Designing a minibinder against the ATP synthase epsilon chain

The target is the ATP synthase epsilon chain from Pseudomonadota: MSTILCNIVSAESEIFSGQVEMVVATGTLGELGITPGHSQLLTGIKAGPVKLILEGGEEKVFFLSGGFIEVQPDAVTLLSDVAERAEDIDEAEAERAKELAERARDDASSDVDFSKAKAELAEVAARLQTLRKMRKK

The starting binder is: MRLSEFLRWFASLSFAEQVRFARRIREEGFEELMMRLFAEAAAEAEGSEDPEEVREEWRRNMRRLWRLYRRAQRQAVREIEAEEQ

Predicted complex (target, then binder):
């Protein structure tokens, strides 16, 4: 099985570095599946899950808050402001944040308040989606 | 233009100037700019005796630029939202 080096980094630190068989991420233009031999590419990624498929079929899932994916002949790098392992996401906290964002959206009295609530709801929904993706096999 | 040259220019701006740049370029324009700078770095790497060194330098500079730009872009968004009230 062919593998490619994958790095997941924030501006300040490296969250993952290792050999993978495939990287799945949501690009700004659609879902991306990166395998060894993929052409060179740099494109944006949306907030949401990133799935790594390791040798032997083990999967690792991360939440990224958005950023860029850089594909090179010998490596794939994902750059994000926030990156965390799916297993580190606090589900209870995320569910509470979702409820608060929903109430803020429903109770918004201005377009600015509504837009802020929708943005927070989208981010927390992406974090919960990441947890669900980790739990599915 | 090389990423290192763009980074030096952008870093030399005041924060207010960086914010004005972020307001003008918007998210789609910044993505397009990064794609152009990446294409130049990829071509440089292919012509280099040490392509990985070129790629590593690009990644370091990209991280620095990303930090500066995101700070400015967050402030630009706050200003736009305040104007829409």

Every structure and binding outcome here comes from computation, not experiment.

According to the structural model, M35V/W58F/R70K greatly increases binding, and this becomes the working design. Binder Phe58 covers target Leu42 and Glu70 as tryptophan did, Lys70 keeps the salt bridge to target Asp81, and Val35 still only grazes target Leu42. New contacts appear elsewhere: binder Arg55 meets target Pro73, Arg59 pairs with target Asp74, and Trp66 hydrogen-bonds to the backbone of target Ser80. The binder may be seated better, though no single substitution can be credited.

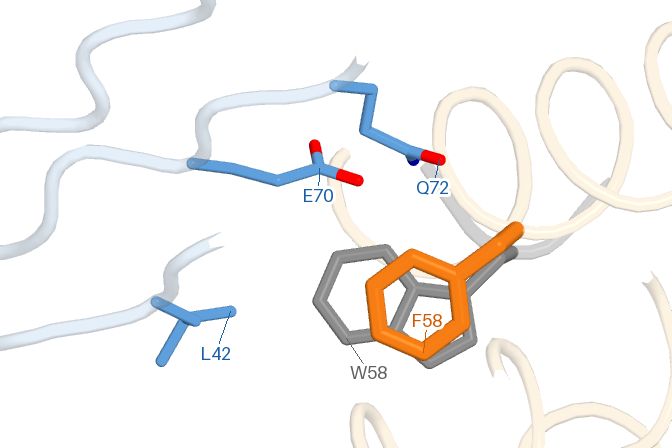
W58F beside target Leu42, Glu70 and Gln72, with the old side chain gray, the new one orange and target residues blue. Throughout, dashed lines are the polar contacts of just the one model drawn; the text goes by what most predictions agree on, which may be fewer bonds.

Given E31D, the model would expect much diminished binding, and it cannot place the binder reliably. Binder Glu31 rests against target Phe68 and hydrogen-bonds to the backbone of target Gly44. Aspartate carries the same charge on a shorter arm, which may leave it near the ring without a partner. Glu31 stays.

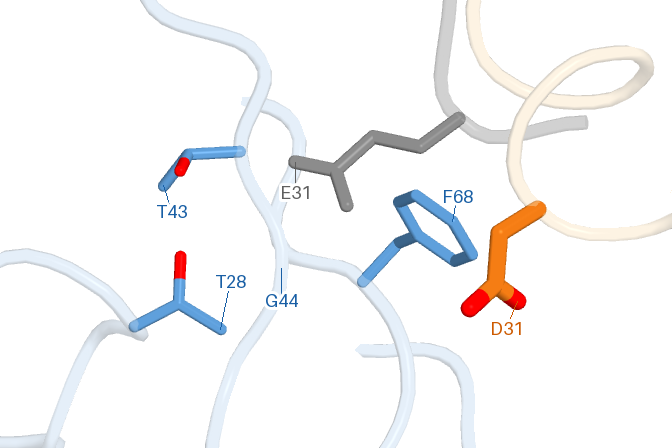
E31D with target Thr28, Thr43, Gly44 and Phe68.

E31F/F38Y/K70S weakens predicted binding and is set aside. Binder Phe31 trades target Gly44 and Phe68 for Leu42 and Thr43. Tyr38 gains a hydrogen bond to the backbone of target Val71 but loses target Gln40, while Ser70 gives up the salt bridge and hardly reaches target Asp81. The new hydrogen bond apparently does not offset the other changes.

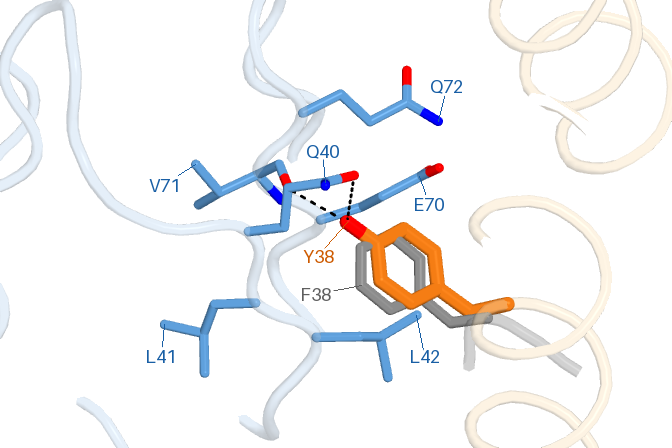
F38Y with target Gln40, Leu41, Leu42, Glu70, Val71 and Gln72.

With R55A/R67S/Q85M, the modelled complex seems more loosely bound, so the working design stands. Binder Arg55 lies along target Gln72 and Pro73, whereas alanine only brushes Gln72. Ser67 replaces packing on target Ala11 with a hydrogen bond to its backbone, and Met85 loses a faint contact with target Val112 and Asp113. Binder Arg59 also loses its salt bridge and Glu31 its backbone hydrogen bond, suggesting a wider loosening.

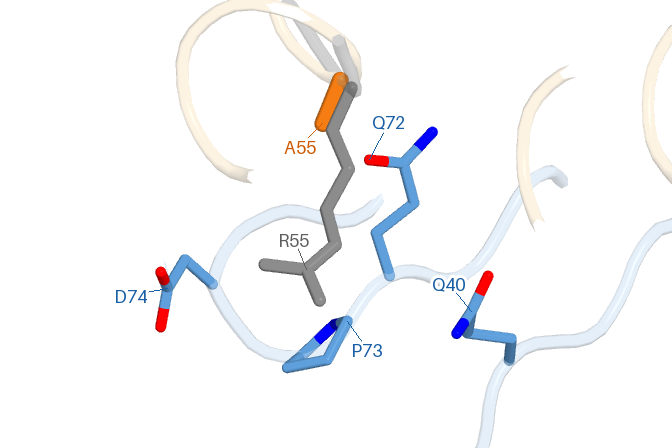
R55A with target Gln40, Gln72, Pro73 and Asp74.

According to the structural model, F30V/R63W/R74Y sharply decreases binding and leaves the binding mode uncertain. In the working design, which is kept, binder Phe30 sits against target Phe68, Arg63 against target Val9, and Arg74 pairs with target Asp81. Losing an aromatic contact, adding bulk near Val9 and removing a charge could each contribute.

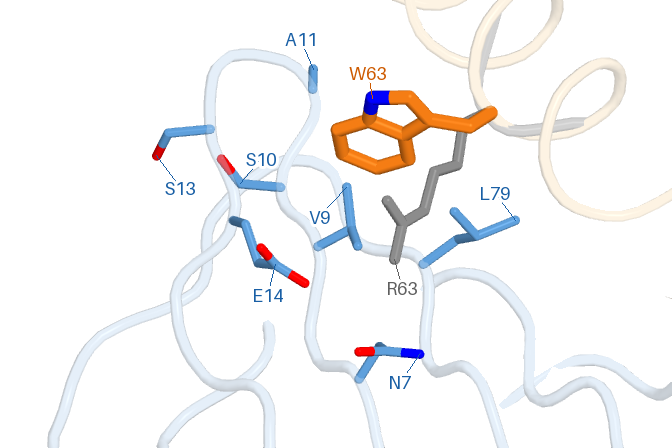
R63W, laid onto the earlier design's pose, near target Val9, Ser10, Ala11 and Leu79.

Given E31W/A42P/E81H, the model would expect far poorer binding, with no dependable arrangement of the chains. Tryptophan may be too bulky for binder Glu31's place beside target Gly44 and Phe68. Proline is likely to disturb the binder's third helix where Ala42 grazes target Gln40, and histidine replaces a glutamate lying against target Lys116. None is kept.

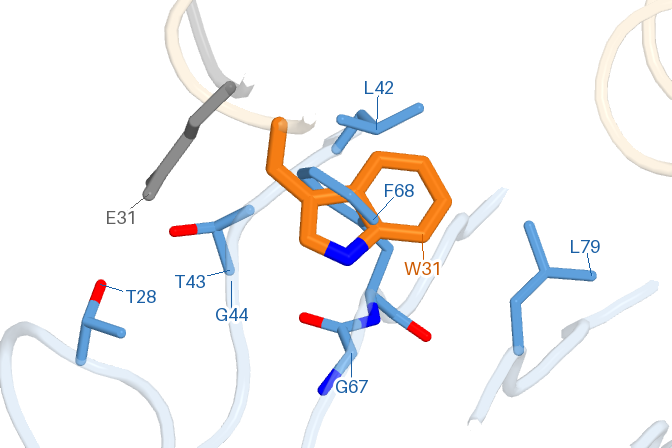
E31W, laid onto the earlier design's pose, near target Thr28, Thr43, Gly44 and Phe68.

R55G/R59A/R63Q greatly weakens predicted binding, yields no trustworthy complex and is dropped. It removes the binder arginines that meet target Gln72 and Pro73, Asp74, and Val9, respectively. The fourth helix thus loses both reach and positive charge opposite an acidic surface, and glycine may also make it less stable.

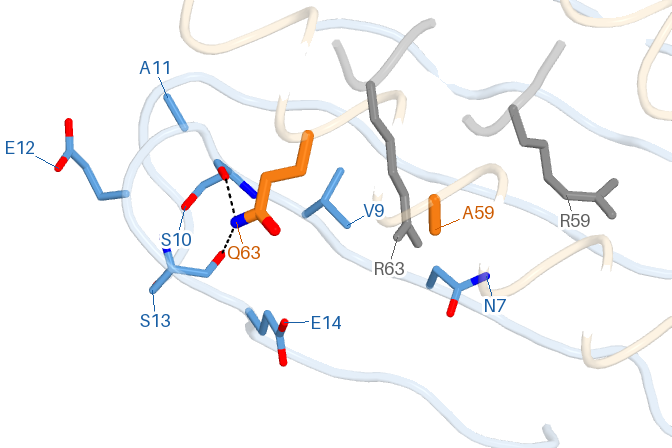
R63Q and R59A with target Asn7, Val9, Ser10, Ala11 and Glu14.

With A42Y/R59H/R74I, the modelled complex seems much more loosely bound, and its geometry is in doubt. Binder Arg59 and Arg74 form salt bridges with target Asp74 and Asp81, which mostly neutral histidine and nonpolar isoleucine are unlikely to replace. Tyr42 also adds bulk near target Gln40. The working design is unchanged.

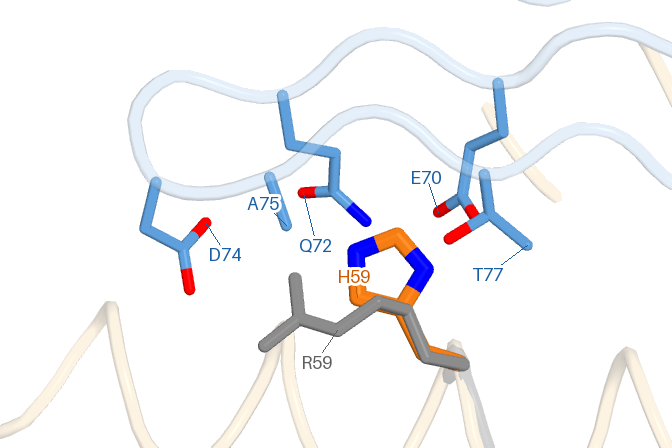
R59H, laid onto the earlier design's pose, near target Glu70, Gln72, Asp74 and Thr77.

According to the structural model, W66F increases binding, and it joins the working design. Binder Phe66 keeps tryptophan's contacts with target Gly67, Phe68, Leu79 and Ser80 and adds Asp81. It gives up the hydrogen bond to the backbone of target Ser80, while binder Arg63 gains one to the backbone of target Ser10. This lone substitution suggests that the fit of the ring matters more here than its ability to donate a hydrogen bond.

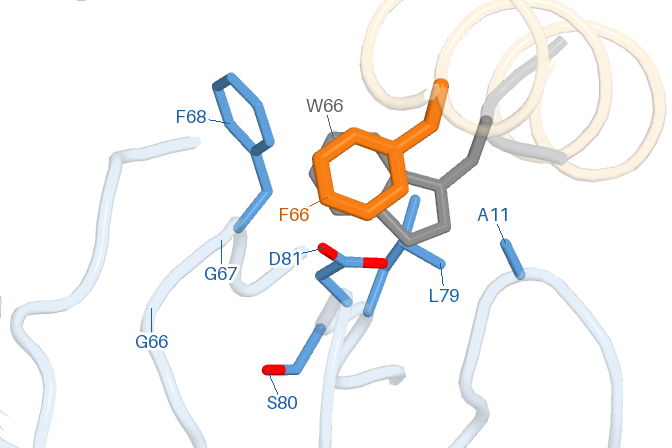
W66F with target Gly67, Phe68, Leu79, Ser80 and Asp81.

Given E52I/F58M/R63F, the model would expect greatly diminished binding and finds no convincing placement. Isoleucine removes binder Glu52's like charge near target Asp74, which ought to help. However, flexible methionine replaces the ring on target Leu42, and Phe63 cannot make arginine's hydrogen bonds to the backbone of target Ser10 and Ser13. The set is discarded.

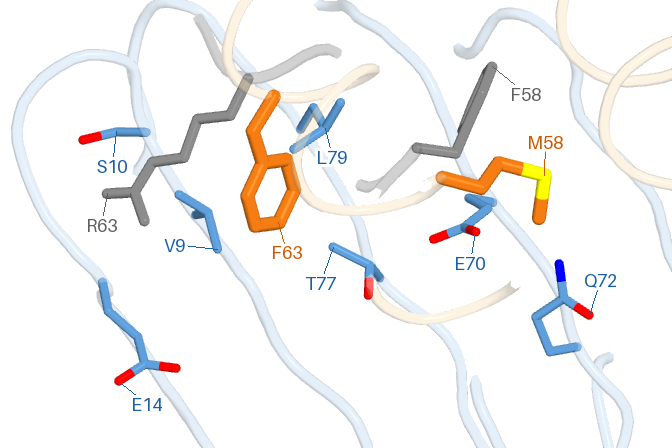
R63F and F58M with target Val9, Ser10, Glu70, Gln72 and Leu79.

E31K markedly weakens predicted binding and leaves the binder's position unresolved. Binder Glu31, which is retained, nestles against target Thr28, Gly44 and Phe68, hydrogen-bonding to Thr28 and the Gly44 backbone. Lysine cannot accept hydrogen bonds, and its long, positively charged side chain may be hard to accommodate here.

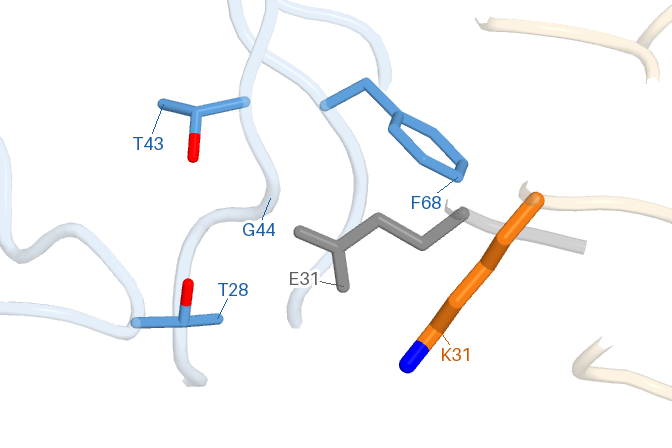
E31K with target Thr28, Thr43, Gly44 and Phe68.

With R26G/A42Q/E84A, the modelled complex seems more tightly bound, and all three are carried forward. Binder loop position 26 has no lasting target contact before or after, Gln42 skims target Gln40 as alanine did, and Ala84 keeps glutamate's contact with target Val112. Binder Met62 shifts from target Leu42 to Glu70. These contacts do not clearly explain the gain.

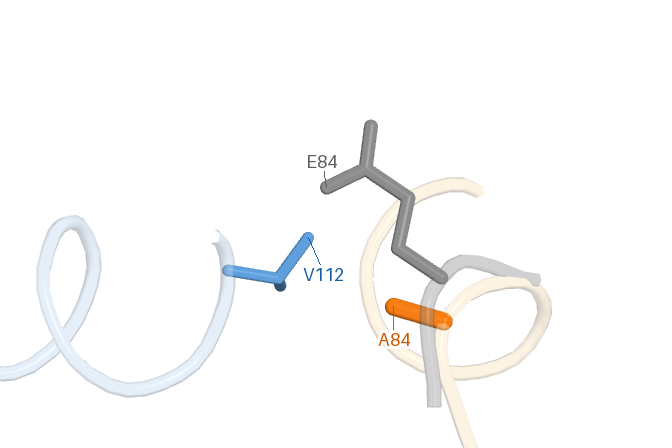
E84A beside target Val112.

According to the structural model, F30Q/E31D/R67Q strongly decreases binding, with no reliable docking, and it is not adopted. Binder Phe30 and Glu31 both lie on target Phe68, and Arg67 on target Ala11. The variant puts a polar amide where a ring met Phe68 and repeats E31D, which was very unfavorable alone, so the effect of either glutamine is unclear.

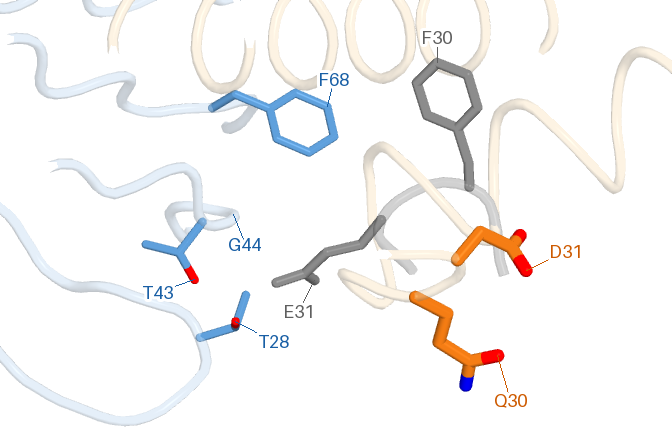
E31D and F30Q, laid onto the earlier design's pose, near target Thr28, Thr43, Gly44 and Phe68.

Given E31L/R63M/F66Y, the model would expect diminished binding, and the working design stays. Binder Leu31 keeps target Gly44 and Phe68 and meets Thr43, but makes no hydrogen bonds. Met63 covers target Val9 and Leu79 without arginine's bond to the Ser10 backbone. Tyr66 loses target Gly67 and hydrogen-bonds to the backbone of target Asp81. Binder Glu81 gains a salt bridge to target Lys116, while Glu52 comes near the like charge of target Asp74. No single cause stands out.

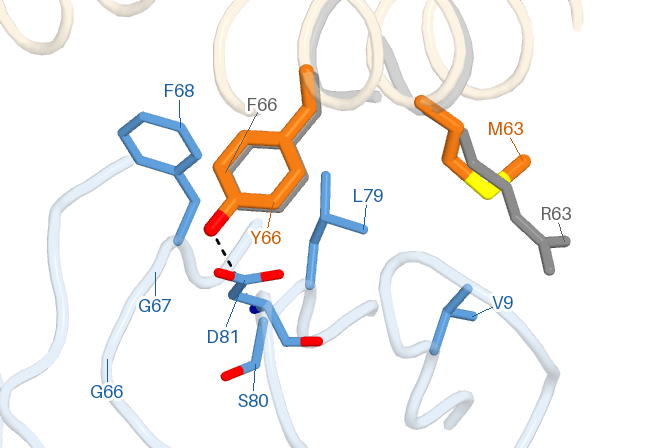
F66Y and R63M with target Val9, Gly67, Phe68, Leu79, Ser80 and Asp81.

E31A/R63V/K70T strengthens predicted binding and becomes the working design. Binder Ala31 keeps only target Phe68, Val63 lightly touches target Val9 and Leu79, and Thr70 rests on target Asp81 as lysine did. The hydrogen bonds from binder positions 31 and 63 disappear, so they are not essential. Elsewhere, binder Met34 gains target Leu42, Met62 gains target Thr77, Phe66 loses target Gly67, and Arg55 takes over from Arg59 in pairing with target Asp74. Together, the smaller side chains may let the helices settle more favorably.

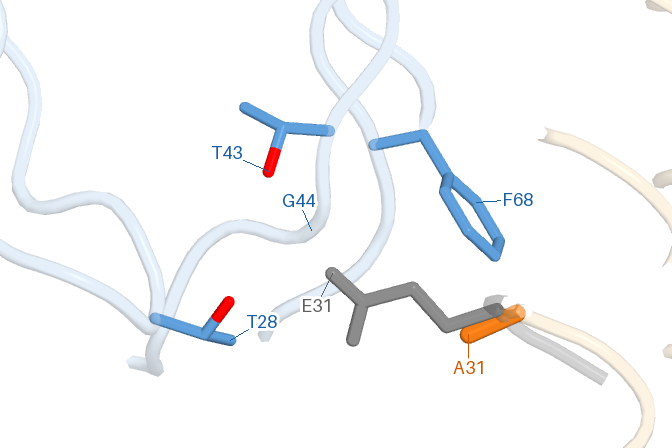
E31A with target Thr28, Thr43, Gly44 and Phe68.

With V35A/F38K/F58I, the modelled complex seems far more loosely bound and has no well-defined arrangement. Binder Phe38 spans target Gln40, Leu41, Leu42, Glu70 and Gln72, with Phe58 sharing Leu42 and Glu70 and Val35 at the edge of Leu42. Replacing both rings, one with a charge, probably strips this patch of its hydrophobic cover. The substitutions are dropped.

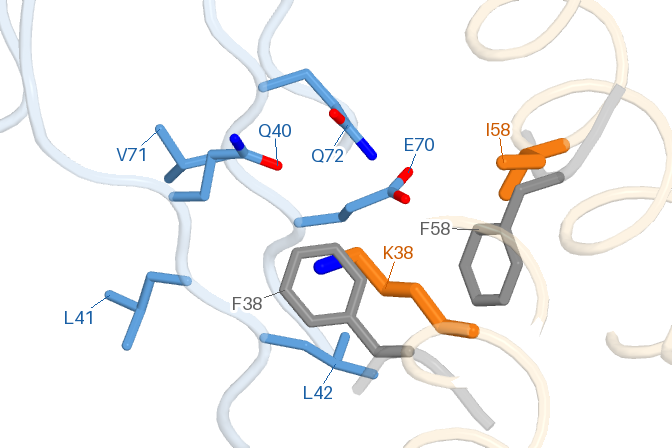
F38K and F58I with target Gln40, Leu41, Leu42, Glu70 and Gln72.

According to the structural model, F38I/R55V/F58V greatly decreases binding, and it is set aside. Binder Ile38 retains only target Leu42. Val55 loses target Gln72, Pro73 and Asp74, and Val58 also has no stable contact. Binder Phe30 leaves target Phe68 and Met34 leaves target Leu42, although Val35 moves onto Leu42 and Gln42 hydrogen-bonds to target Glu70. Short, branched side chains seem to lack the reach needed here.

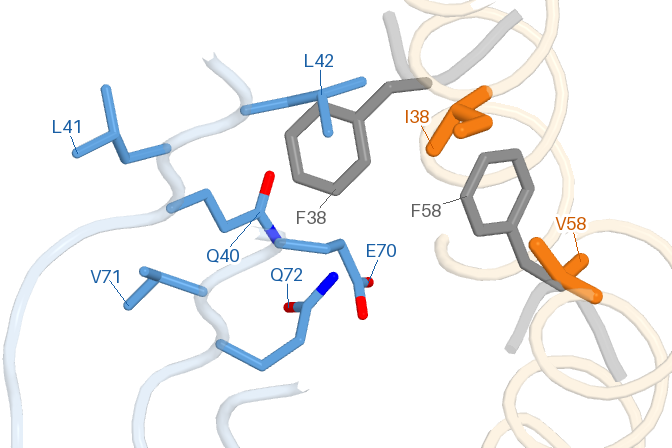
F38I and F58V with target Gln40, Leu41, Leu42, Glu70 and Gln72.

Given E40D/A41S/E52A, the model would expect essentially unaltered binding, so the working design is retained. Binder positions 40 and 41 make no sustained target contact in either form. Ala52 removes the like charge near target Asp74, while binder Phe66 loses target Asp81. Either the repulsion is minor or its relief is offset.

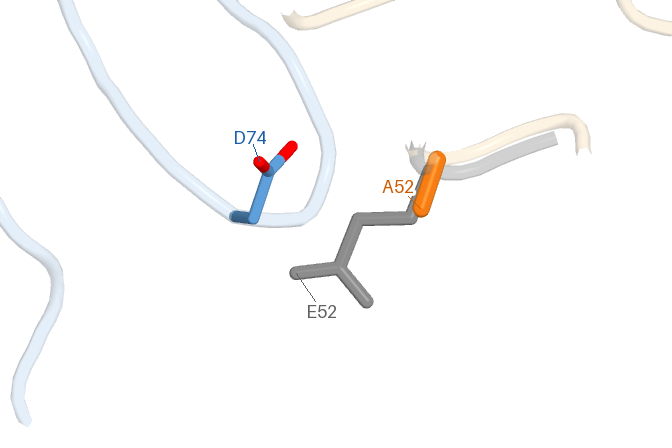
E52A beside target Asp74.

Q42A/R55D/R59E severely weakens predicted binding, leaves no credible binding mode and is not kept. Binder Arg55 lies on target Gln72 and Pro73 and pairs with Asp74, while Arg59 brushes target Asn7, Glu70 and Thr77. Making both acidic probably creates repulsion from target Glu70 and Asp74. Binder position 42 merely returns to its earlier alanine near target Gln40.

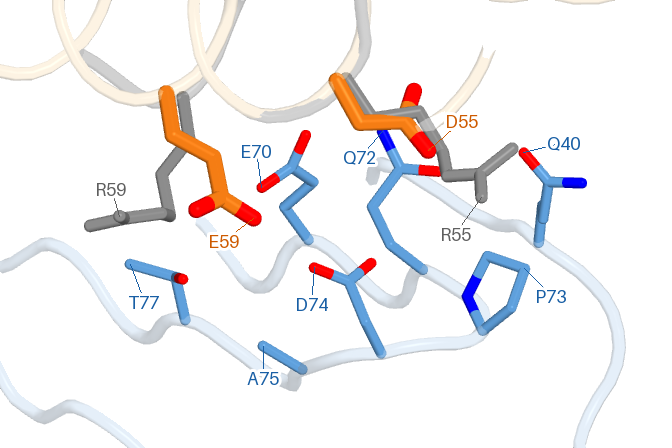
R55D and R59E, laid onto the earlier design's pose, near target Glu70, Gln72, Pro73 and Asp74.

The best design carries R26G/E31A/M35V/A42Q/W58F/R63V/W66F/K70T/E84A, where position 70 began as arginine. It has a confidently modelled interface and is predicted to bind far better than the starting binder: MRLSEFLRWFASLSFAEQVRFARRIGEEGFAELMVRLFAEAQAEAEGSEDPEEVREEFRRNMVRLFRLYTRAQRQAVREIEAEAQ

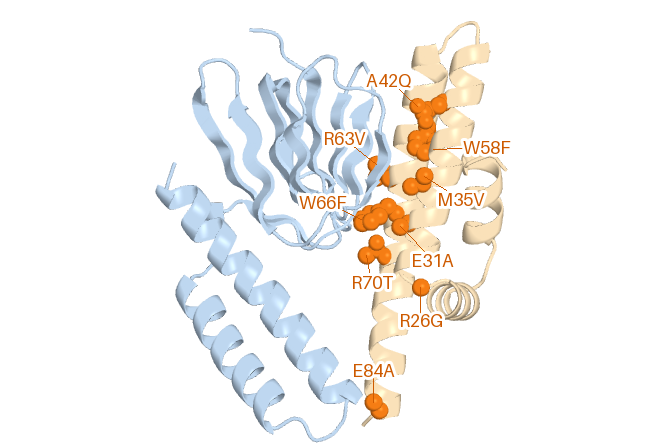
The whole final complex, with the target pale blue, the binder pale orange and side chains that differ from the start as orange spheres.

The predictions favor a hydrophobic face on the binder's third and fourth helices, laid across the target's strands. Binder Phe38 and Phe58 cover target Leu42 and Glu70. Binder Phe30, Ala31, Met34 and Phe66 gather around target Phe68, with Met62 and Phe66 on target Leu79. Phenylalanine is preferred to tryptophan at binder position 66, the only gain traced to a single substitution. Small, uncharged residues at binder positions 31, 63 and 70 are favored as a set.

Around this core, the predictions favor keeping the binder's arginines: Arg55 for target Asp74, Arg59 nearby, Arg67 for the backbone of target Ser10, Ala11 and Ser13, and Arg74 for target Glu12 and Asp81. Further along, binder Glu81 pairs with target Lys116 and Ala84 meets target Val112.

The clearest things to avoid are aspartate and lysine at binder position 31, each predicted to be very harmful alone. On evidence from combined substitutions only, the predictions also disfavor losing the rings at binder positions 30, 38 and 58, bulky residues at 31 or aromatic ones at 63, proline within the third helix, and short or acidic side chains at 55 and 59.